The target was a type II toxin-antitoxin system RelE/ParE family toxin from Duganella.

Target sequence: MSNPSGTSAKCTIRWSSPAEAAMRKTLDHIFLQDPFAAAMVKKRLTAALDVISLQPNIGTPARTKSPRRFPIPKTGHVIEYRFAGNQVVITRWARHAQVRKL

Starting nanobody, numbered sequentially along the chain: QVQLQESGGGLVQAGGSLRLSCAASGSVSSIRGMGWYRQAPGKEREFVAAILRSGRTNYADSVKGRFTISRDNAKNTVYLQMNSLKPEDTAVYYCAVQTSPDFFRDYWGQGTQVTVSS

Predicted starting complex, target first:
Amino acid sequence: MSNPSGTSAKCTIRWSSPAEAAMRKTLDHIFLQDPFAAAMVKKRLTAALDVISLQPNIGTPARTKSPRRFPIPKTGHVIEYRFAGNQVVITRWARHAQVRKL
Amino acid sequence: QVQLQESGGGLVQAGGSLRLSCAASGSVSSIRGMGWYRQAPGKEREFVAAILRSGRTNYADSVKGRFTISRDNAKNTVYLQMNSLKPEDTAVYYCAVQTSPDFFRDYWGQGTQVTVSS
Repeated sequence: MSNPSGTSAKCTIRWSSPAEAAMRKTLDHIFLQDPFAAAMVKKRLTAALDVISLQPNIGTPARTKSPRRFPIPKTGHVIEYRFAGNQVVITRWARHAQVRKL
Repeated sequence: QVQLQESGGGLVQAGGSLRLSCAASGSVSSIRGMGWYRQAPGKEREFVAAILRSGRTNYADSVKGRFTISRDNAKNTVYLQMNSLKPEDTAVYYCAVQTSPDFFRDYWGQGTQVTVSS
């Protein structure tokens, strides 16, 4: 996705090992049931990461101001991330209904 | 950058058998699962079967007991053994792969036609 303003630095996206494992496990499970549903979740995840990389403050901060939460539209999943400098680290992948209390 | 080559389709009489193959090449280490879906003219595409790297499988209700999915890890190839074929199984069969989230393809190759005559 290109930046229409012509100048911006995209943040680098990294995944913590636990968040990446949880995300992969979810996509594998969906693929086993419906490869097209898995494809759509991947597409929506990619779009969410593109938005966050350009606007890392867009996610809703937790009560302690970190981590930030970003629900992935129409997937029933949320990612949590922290942001420092030009780096975003995805720290949690969860179903929206399984969000834990602080 | 995963390439898939489907093969094994053809014309068969009802009650017959075919074995489909889907060989993967390229960035095969990113593949976490492989599967099959099919589309008949004028119908929506439907899931047929899938197998994960873990060995877990799933089948559509319409093919359970007649179709078996398996894989050969050394050749990065998935197979669909189709037994007791019915005219309703007539479709183009497509191979699909599950990869990391930075990569997705709806279809690889052109599919393979299976035609079951009554």

All structures and binding outcomes here were predicted by computation, and none was measured.

## Round 1

The nanobody took R32->L in CDR1 and A50->I in CDR2. Predicted affinity fell sharply. In the starting design, R32 had formed a salt bridge with target D28 while lying against the like-charged target R24, and A50 had rested on target F31 and L32. The variant could not be placed reliably, so the loss could not be traced to either swap.

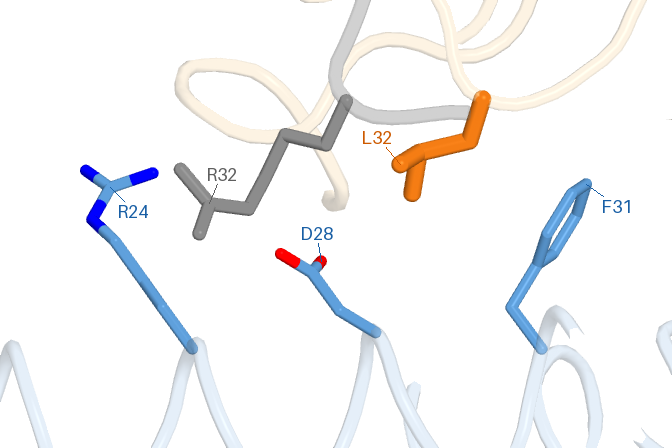
R32->L near target R24, D28 and F31, with the old side chain gray, the new one orange and target residues blue. In every panel, a dashed line is a polar contact in that particular model; a bond that most other predictions lack is treated as absent in the text.

## Round 2

G33->Y in CDR1 and L52->V in CDR2 were tried on the starting design, and the predicted effect was strongly negative. G33 had only grazed target F31, whereas L52 had packed against target D28 and L32. No dependable complex emerged. Tyrosine may have needed more room than glycine left, or the shorter valine may have fallen short of the target.

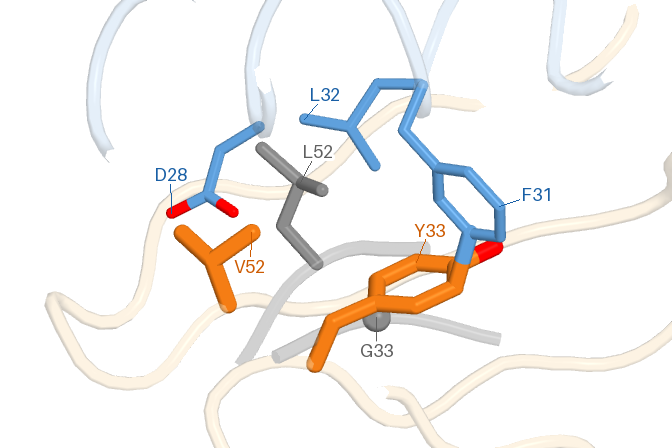
L52->V and G33->Y with target D28, F31 and L32.

## Round 3

With R32->K and the CDR3 swap S100->R, the variant was far inferior to the start by the score. Lysine kept the charge that R32 had offered target D28, while arginine added another where S100 had brushed target R24 and K42. Repulsion from those basic residues was plausible, but the binding geometry was too uncertain to show it.

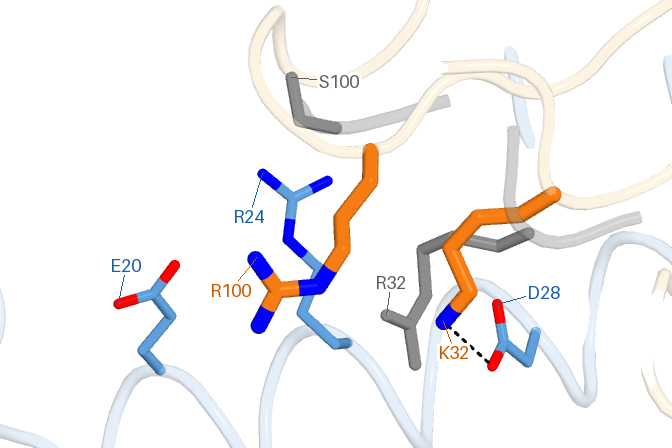
R32->K and S100->R with target E20, R24 and D28.

## Round 4

L52->P was paired with Q98->A in CDR3. Predicted affinity was much lower than at the start. Q98 had leaned on target L27 and F31 and hydrogen-bonded to the backbone of target L27, and L52 had covered target D28 and L32. Alanine offers little surface and proline can distort a backbone, though without a credible pose both explanations remained guesses.

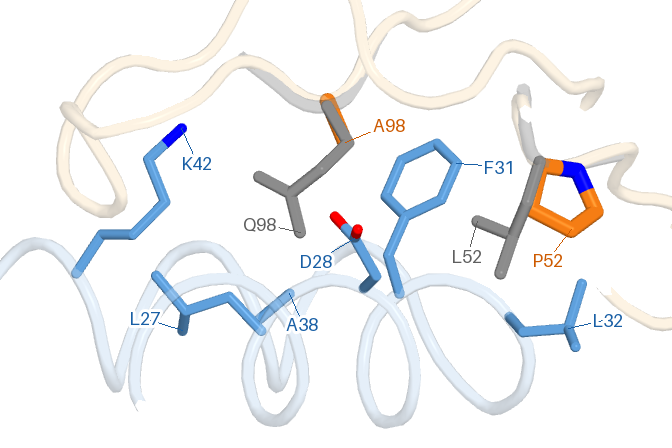
Q98->A and L52->P, overlaid on the earlier design's pose, with target L27, D28, F31, L32, A38 and K42.

## Round 5

Two CDR2 swaps, A50->V and N58->D, had a large negative predicted effect relative to the start. Both original residues had touched target L32, and N58 had hydrogen-bonded to its backbone. Aspartate lacks asparagine's hydrogen-bond donor, and valine adds bulk. Either could have mattered, but the new contacts were unresolved.

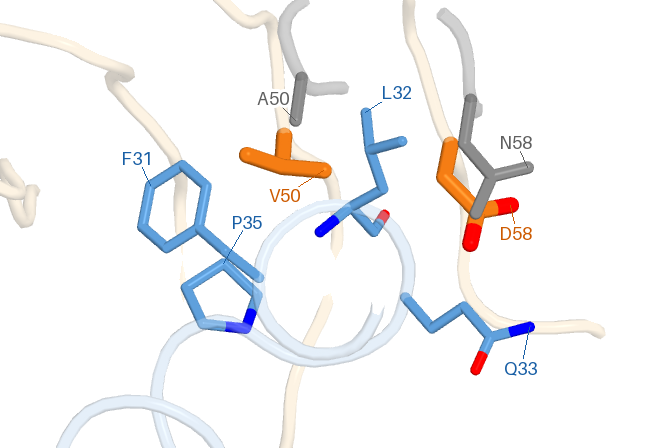
A50->V and N58->D with target F31, L32, Q33 and P35.

## Round 6

R32->Y came with F104->E in CDR3, and predicted affinity fell far below that of the start. Tyrosine could not reproduce the salt bridge from R32 to target D28. F104 had made only glancing contact with target K42. A glutamate might pair with that lysine, but there was no reliable structure to support the idea.

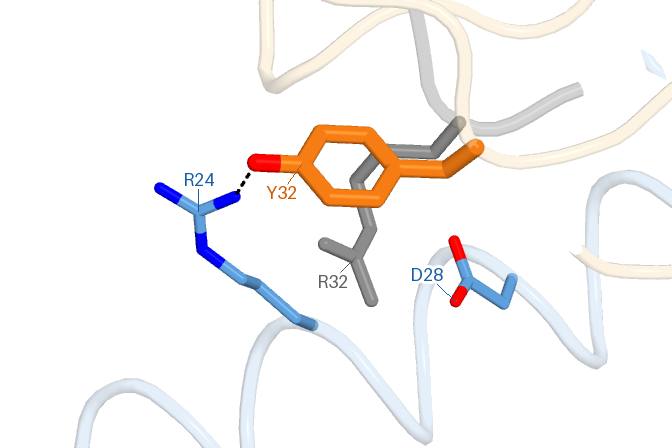
R32->Y with target R24 and D28.

## Round 7

R32->S and A50->D gave a design much inferior to the start by the score. Its position on the target was uncertain. Serine removed the long side chain that had reached target R24 and D28, and aspartate put a charge where A50 had met target F31 and L32. Burying an acid against such hydrophobic residues would probably be costly.

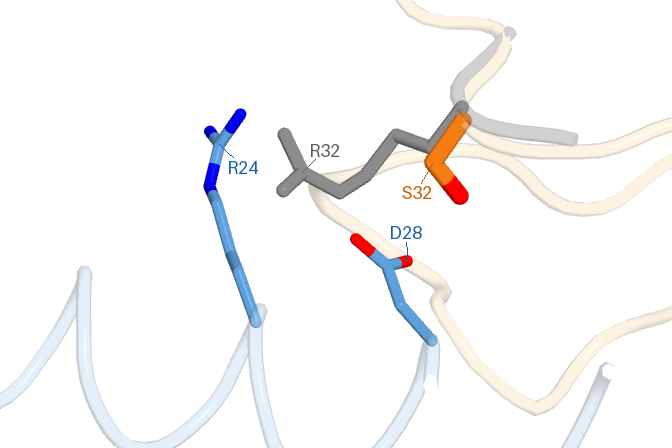
R32->S, overlaid on the earlier design's pose, with target R24 and D28.

## Round 8

The swaps were M34->Y in CDR1 and Q98->W. Predicted affinity was far lower, leaving the starting design as the current lead. M34 had skimmed target F31, and Q98 had sat against target L27 and F31. Two large aromatic groups may have overcrowded this patch, although no trustworthy pose was available to check.

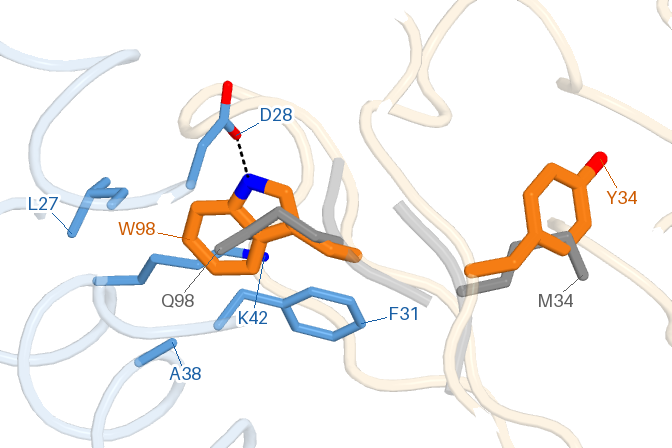
Q98->W and M34->Y with target L27, D28, F31, A38 and K42.

## Round 9

CDR3 took Q98->L and F104->P. Predicted affinity rose, and this variant became the current lead. L98 gave up glutamine's hydrogen bond to the backbone of target L27 but still packed against target L27 and F31. P104, like the phenylalanine before it, hardly met target K42, and binder A96 gained contact with target P35. Leucine plausibly suited its nonpolar neighbors better than an amide had, while proline may have stiffened the loop. Their contributions could not be separated.

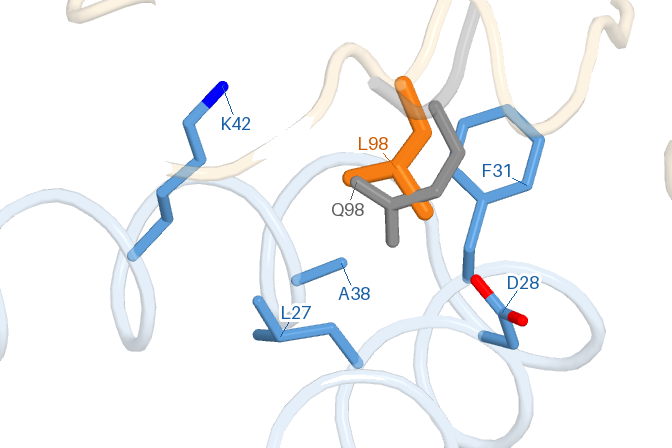
Q98->L with target L27, D28, F31, A38 and K42.

## Round 10

I51->T in CDR2 and S100->T left predicted affinity essentially unchanged, and neither was kept. Binder position 51 stayed at the fringe, brushing target F31 as well as L32. In the current lead, S100 hydrogen-bonded to target K42 through its own backbone. T100 did the same, as might be expected of a bond that does not use the side chain.

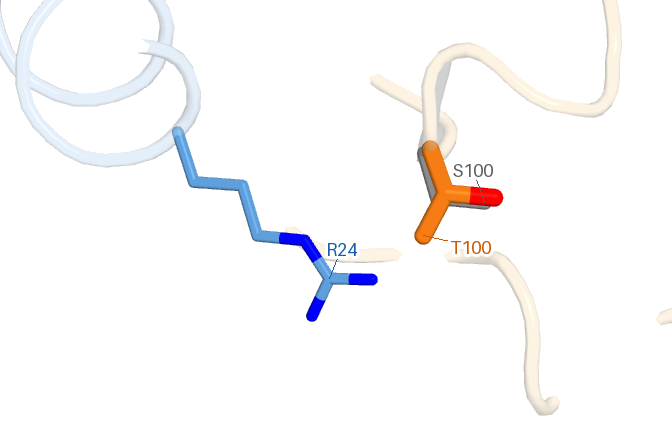
S100->T with target R24.

## Round 11

The adjacent CDR3 swaps S100->Y and P101->R had a positive predicted effect, and both were carried forward. Y100 lay along target R24, L27 and D28 and hydrogen-bonded to that aspartate. Where P101 had touched target M23, R101 reached target W15 and formed a salt bridge with target E20.

The backbone hydrogen bonds from binder positions 100 and 103 to target K42 gave way to one from binder D102, and binder F103 settled on target T46. Binder R32 lost its packing on target R24 and its salt bridge to target D28. The new contacts apparently outweighed these losses, though neither swap was tested alone.

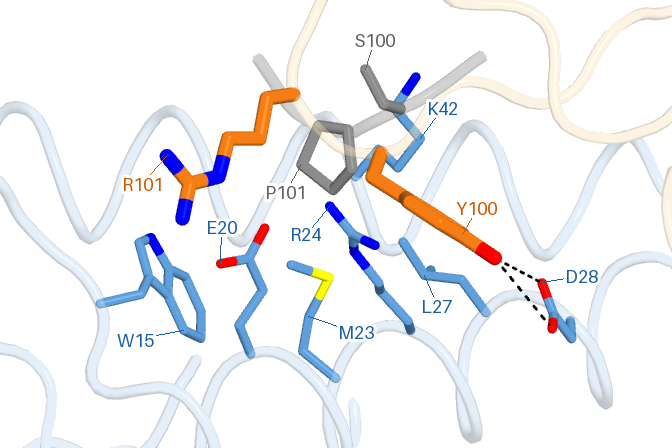
S100->Y and P101->R with target W15, E20, M23, R24, L27, D28 and K42.

## Round 12

S29->F in CDR1 and T99->L in CDR3 made the design far inferior to the current lead by the score. Binder position 29 had no lasting target contact before or after. T99 had held target K42 through both backbone and side-chain hydrogen bonds, whereas L99 made neither and leaned on target F31. The nanobody shifted, and although its R32 regained the salt bridge to target D28, its F47 left target L32 and Q33 and its L98 left target L27. Loss of the threonine anchor seemed the likelier cause.

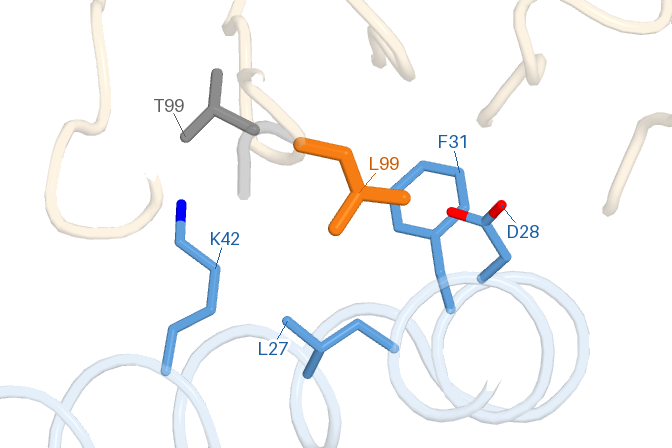
T99->L with target L27, D28, F31 and K42.

## Round 13

After V97->I and L98->E in CDR3, predicted affinity fell steeply. Binder position 97 only grazed target F31 in either form. E98 still touched target F31, but it lost leucine's contact with target L27 and brought a negative charge near target D28. Binder Y100 came away from that aspartate, and binder D102 lost its bond to target K42. New contacts from binder R32 and D106 did not compensate, suggesting that an acid was a poor match here.

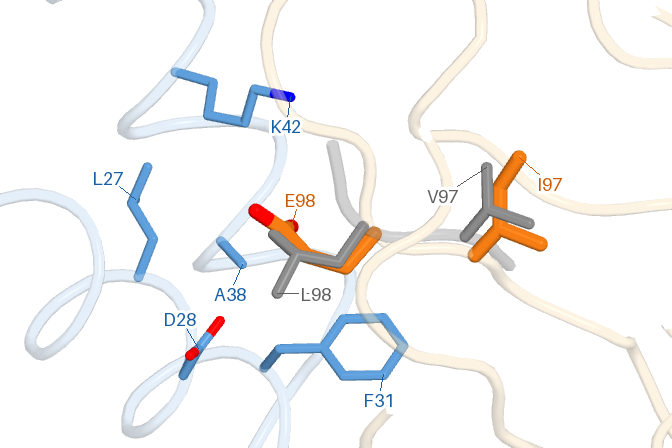
L98->E and V97->I with target L27, D28, F31, A38 and K42.

## Round 14

R32->D was combined with S54->D in CDR2. Predicted affinity was higher, and both swaps entered the current lead. R32, by then without its salt bridge, had sat near the like-charged target R24, while D32 made no persistent contact. S54 had been clear of the target, and D54 lay near target D28, a seemingly unfavorable pairing.

Elsewhere, binder R56 traded packing on target L32 for a salt bridge with target D28, and binder R101 left target W15 and came near target R24. Relief of repulsion at binder position 32 and the new salt bridge may have explained the gain, but the contacts were mixed.

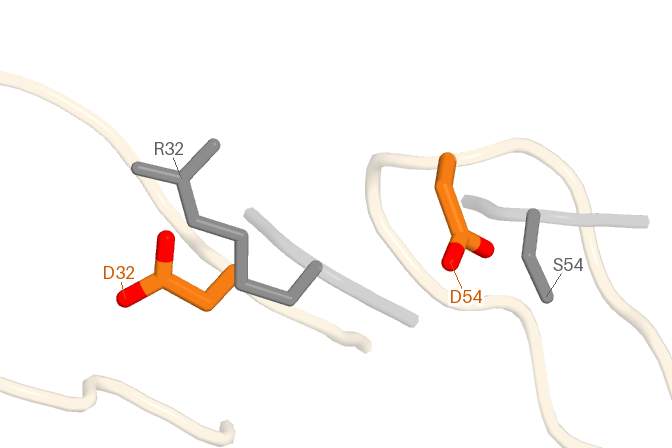
R32->D and S54->D, with no target residue near enough to draw.

## Round 15

CDR3 received Y100->K and D102->K, with a strongly negative predicted effect. In the current lead, Y100 covered target M23, R24 and D28 and hydrogen-bonded to the last. K100 lost all of this and set a positive charge beside target R24. Its backbone did bond to target K42, as that of D102 had, but K102 had no stable contact. Binder D32 gained a salt bridge to target R24, yet lost packing and added repulsion probably counted for more.

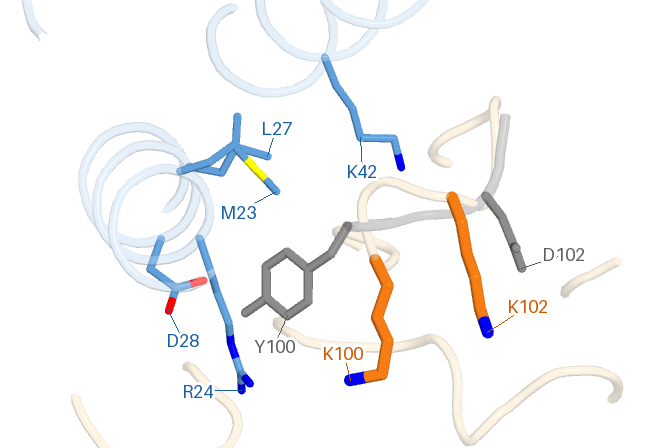
Y100->K and D102->K with target M23, R24, L27, D28 and K42.

## Round 16

T99->L and Y100->S sent predicted affinity far lower. The pair removed the threonine hydroxyl that had bonded to target K42 and the phenol group that had spanned target M23, R24 and D28. No convincing pose was found, perhaps because two neighboring anchors were lost at once.

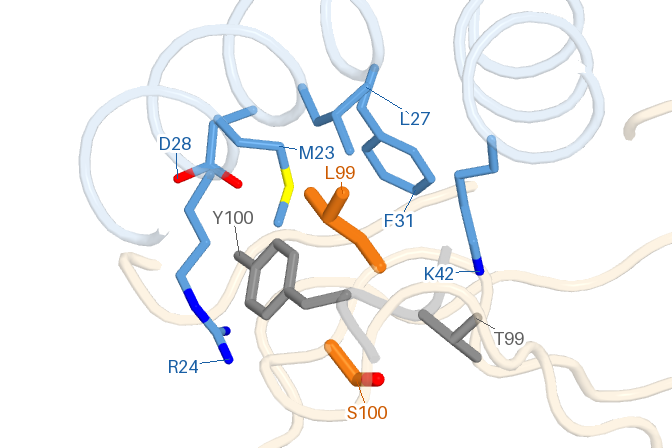
Y100->S and T99->L with target M23, R24, L27, D28, F31 and K42.

## Round 17

The variant with L98->V and R101->H was markedly inferior to the current lead by the score. The shorter V98 kept target F31 but no longer reached target L27. H101 lost arginine's salt bridge to target E20 and found no steady partner. Binder Y107 also lifted off target A39, K42 and K43. Reduced reach at either swapped position could have contributed, as could the lost charge.

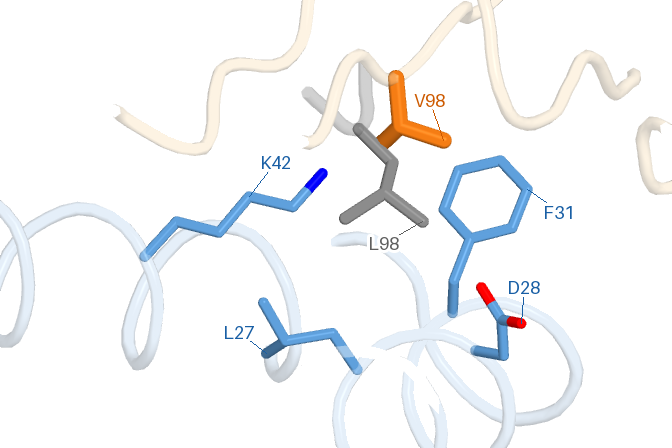
L98->V with target L27, D28, F31 and K42.

## Round 18

N58->L was tested with F103->Y in CDR3, and predicted affinity fell a long way. L58 touched target F31 and P35 in addition to L32, but lost asparagine's hydrogen bond to the target backbone. Y103 kept target T46 and added target L49. Meanwhile, binder L98 lost target L27, and binder Y107 lost target A39 and K42. Broader local packing apparently did not repay the missing bond and the looser fit elsewhere.

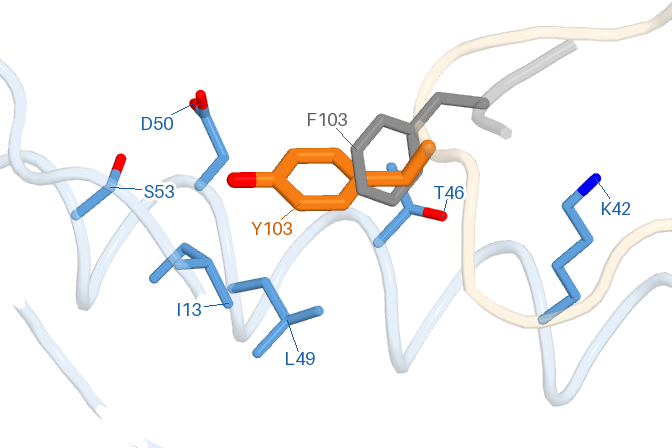
F103->Y with target I13, K42, T46, L49, D50 and S53.

## Round 19

For R56->T in CDR2 and Y100->W, the predicted effect was negative, and the current lead stood. T56 lost the salt bridge to target D28 and merely brushed target L32. W100 stayed against target R24 but lacked tyrosine's contacts with target M23 and D28, including the hydrogen bond. The backbone bond to target K42 passed from binder D102 to R105. Both swaps took a polar partner from target D28, which may have accounted for the decline.

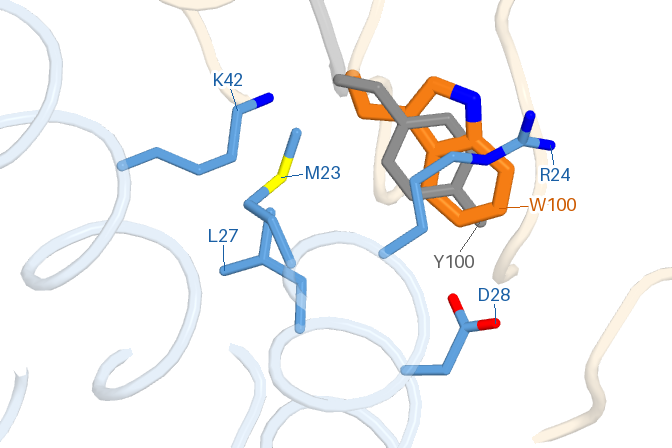
Y100->W with target M23, R24, L27, D28 and K42.

## Final design

The best design came from round 14 and carried R32->D, S54->D, Q98->L, S100->Y, P101->R and F104->P. Its predicted affinity was far higher than that of the start, and its interface was modelled with moderate confidence.

Final sequence: QVQLQESGGGLVQAGGSLRLSCAASGSVSSIDGMGWYRQAPGKEREFVAAILRDGRTNYADSVKGRFTISRDNAKNTVYLQMNSLKPEDTAVYYCAVLTYRDFPRDYWGQGTQVTVSS

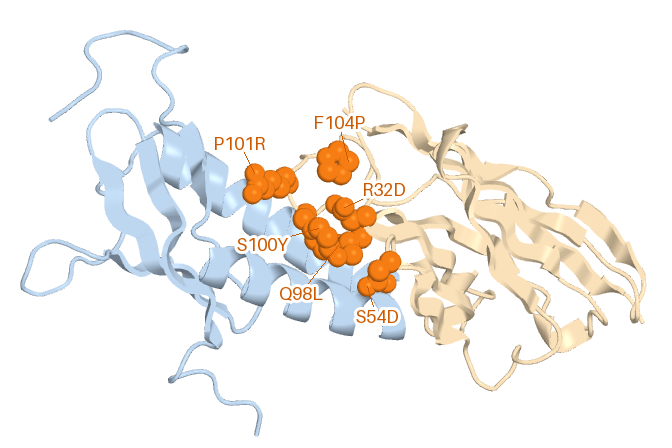
The whole final complex, with the target pale blue, the binder pale orange and side chains that differ from the start as orange spheres.

The predictions favored nonpolar cover over the largely helical patch of target L27, F31, L32, P35 and F36. Binder A50, L52, A96 and L98 supplied it, along with framework Y37, R45, F47 and W108. Leucine appeared to be the best fit tried at binder position 98, since designs with smaller, bulkier or acidic replacements all did much worse, though each also carried a second swap.

Around that patch, the predictions favored specific polar partners on the binder: a hydroxyl at T99 for target K42, an amide at N58 for the backbone of target L32, and a hydrogen-bonding aromatic at Y100 for target M23, R24 and D28. Binder arginines 45, 56 and 101 paired with target D34, D28 and E20, respectively, while binder F103 and Y107 laid aromatic rings along the target helix from A39 to T46.

As far as paired swaps could show, the predictions favored keeping binder positions 33 and 50 small, keeping positive charge at binder positions 32 and 100 away from target R24, and avoiding the exchange of hydrogen bonds at binder positions 58 and 99 for extra hydrophobic contact.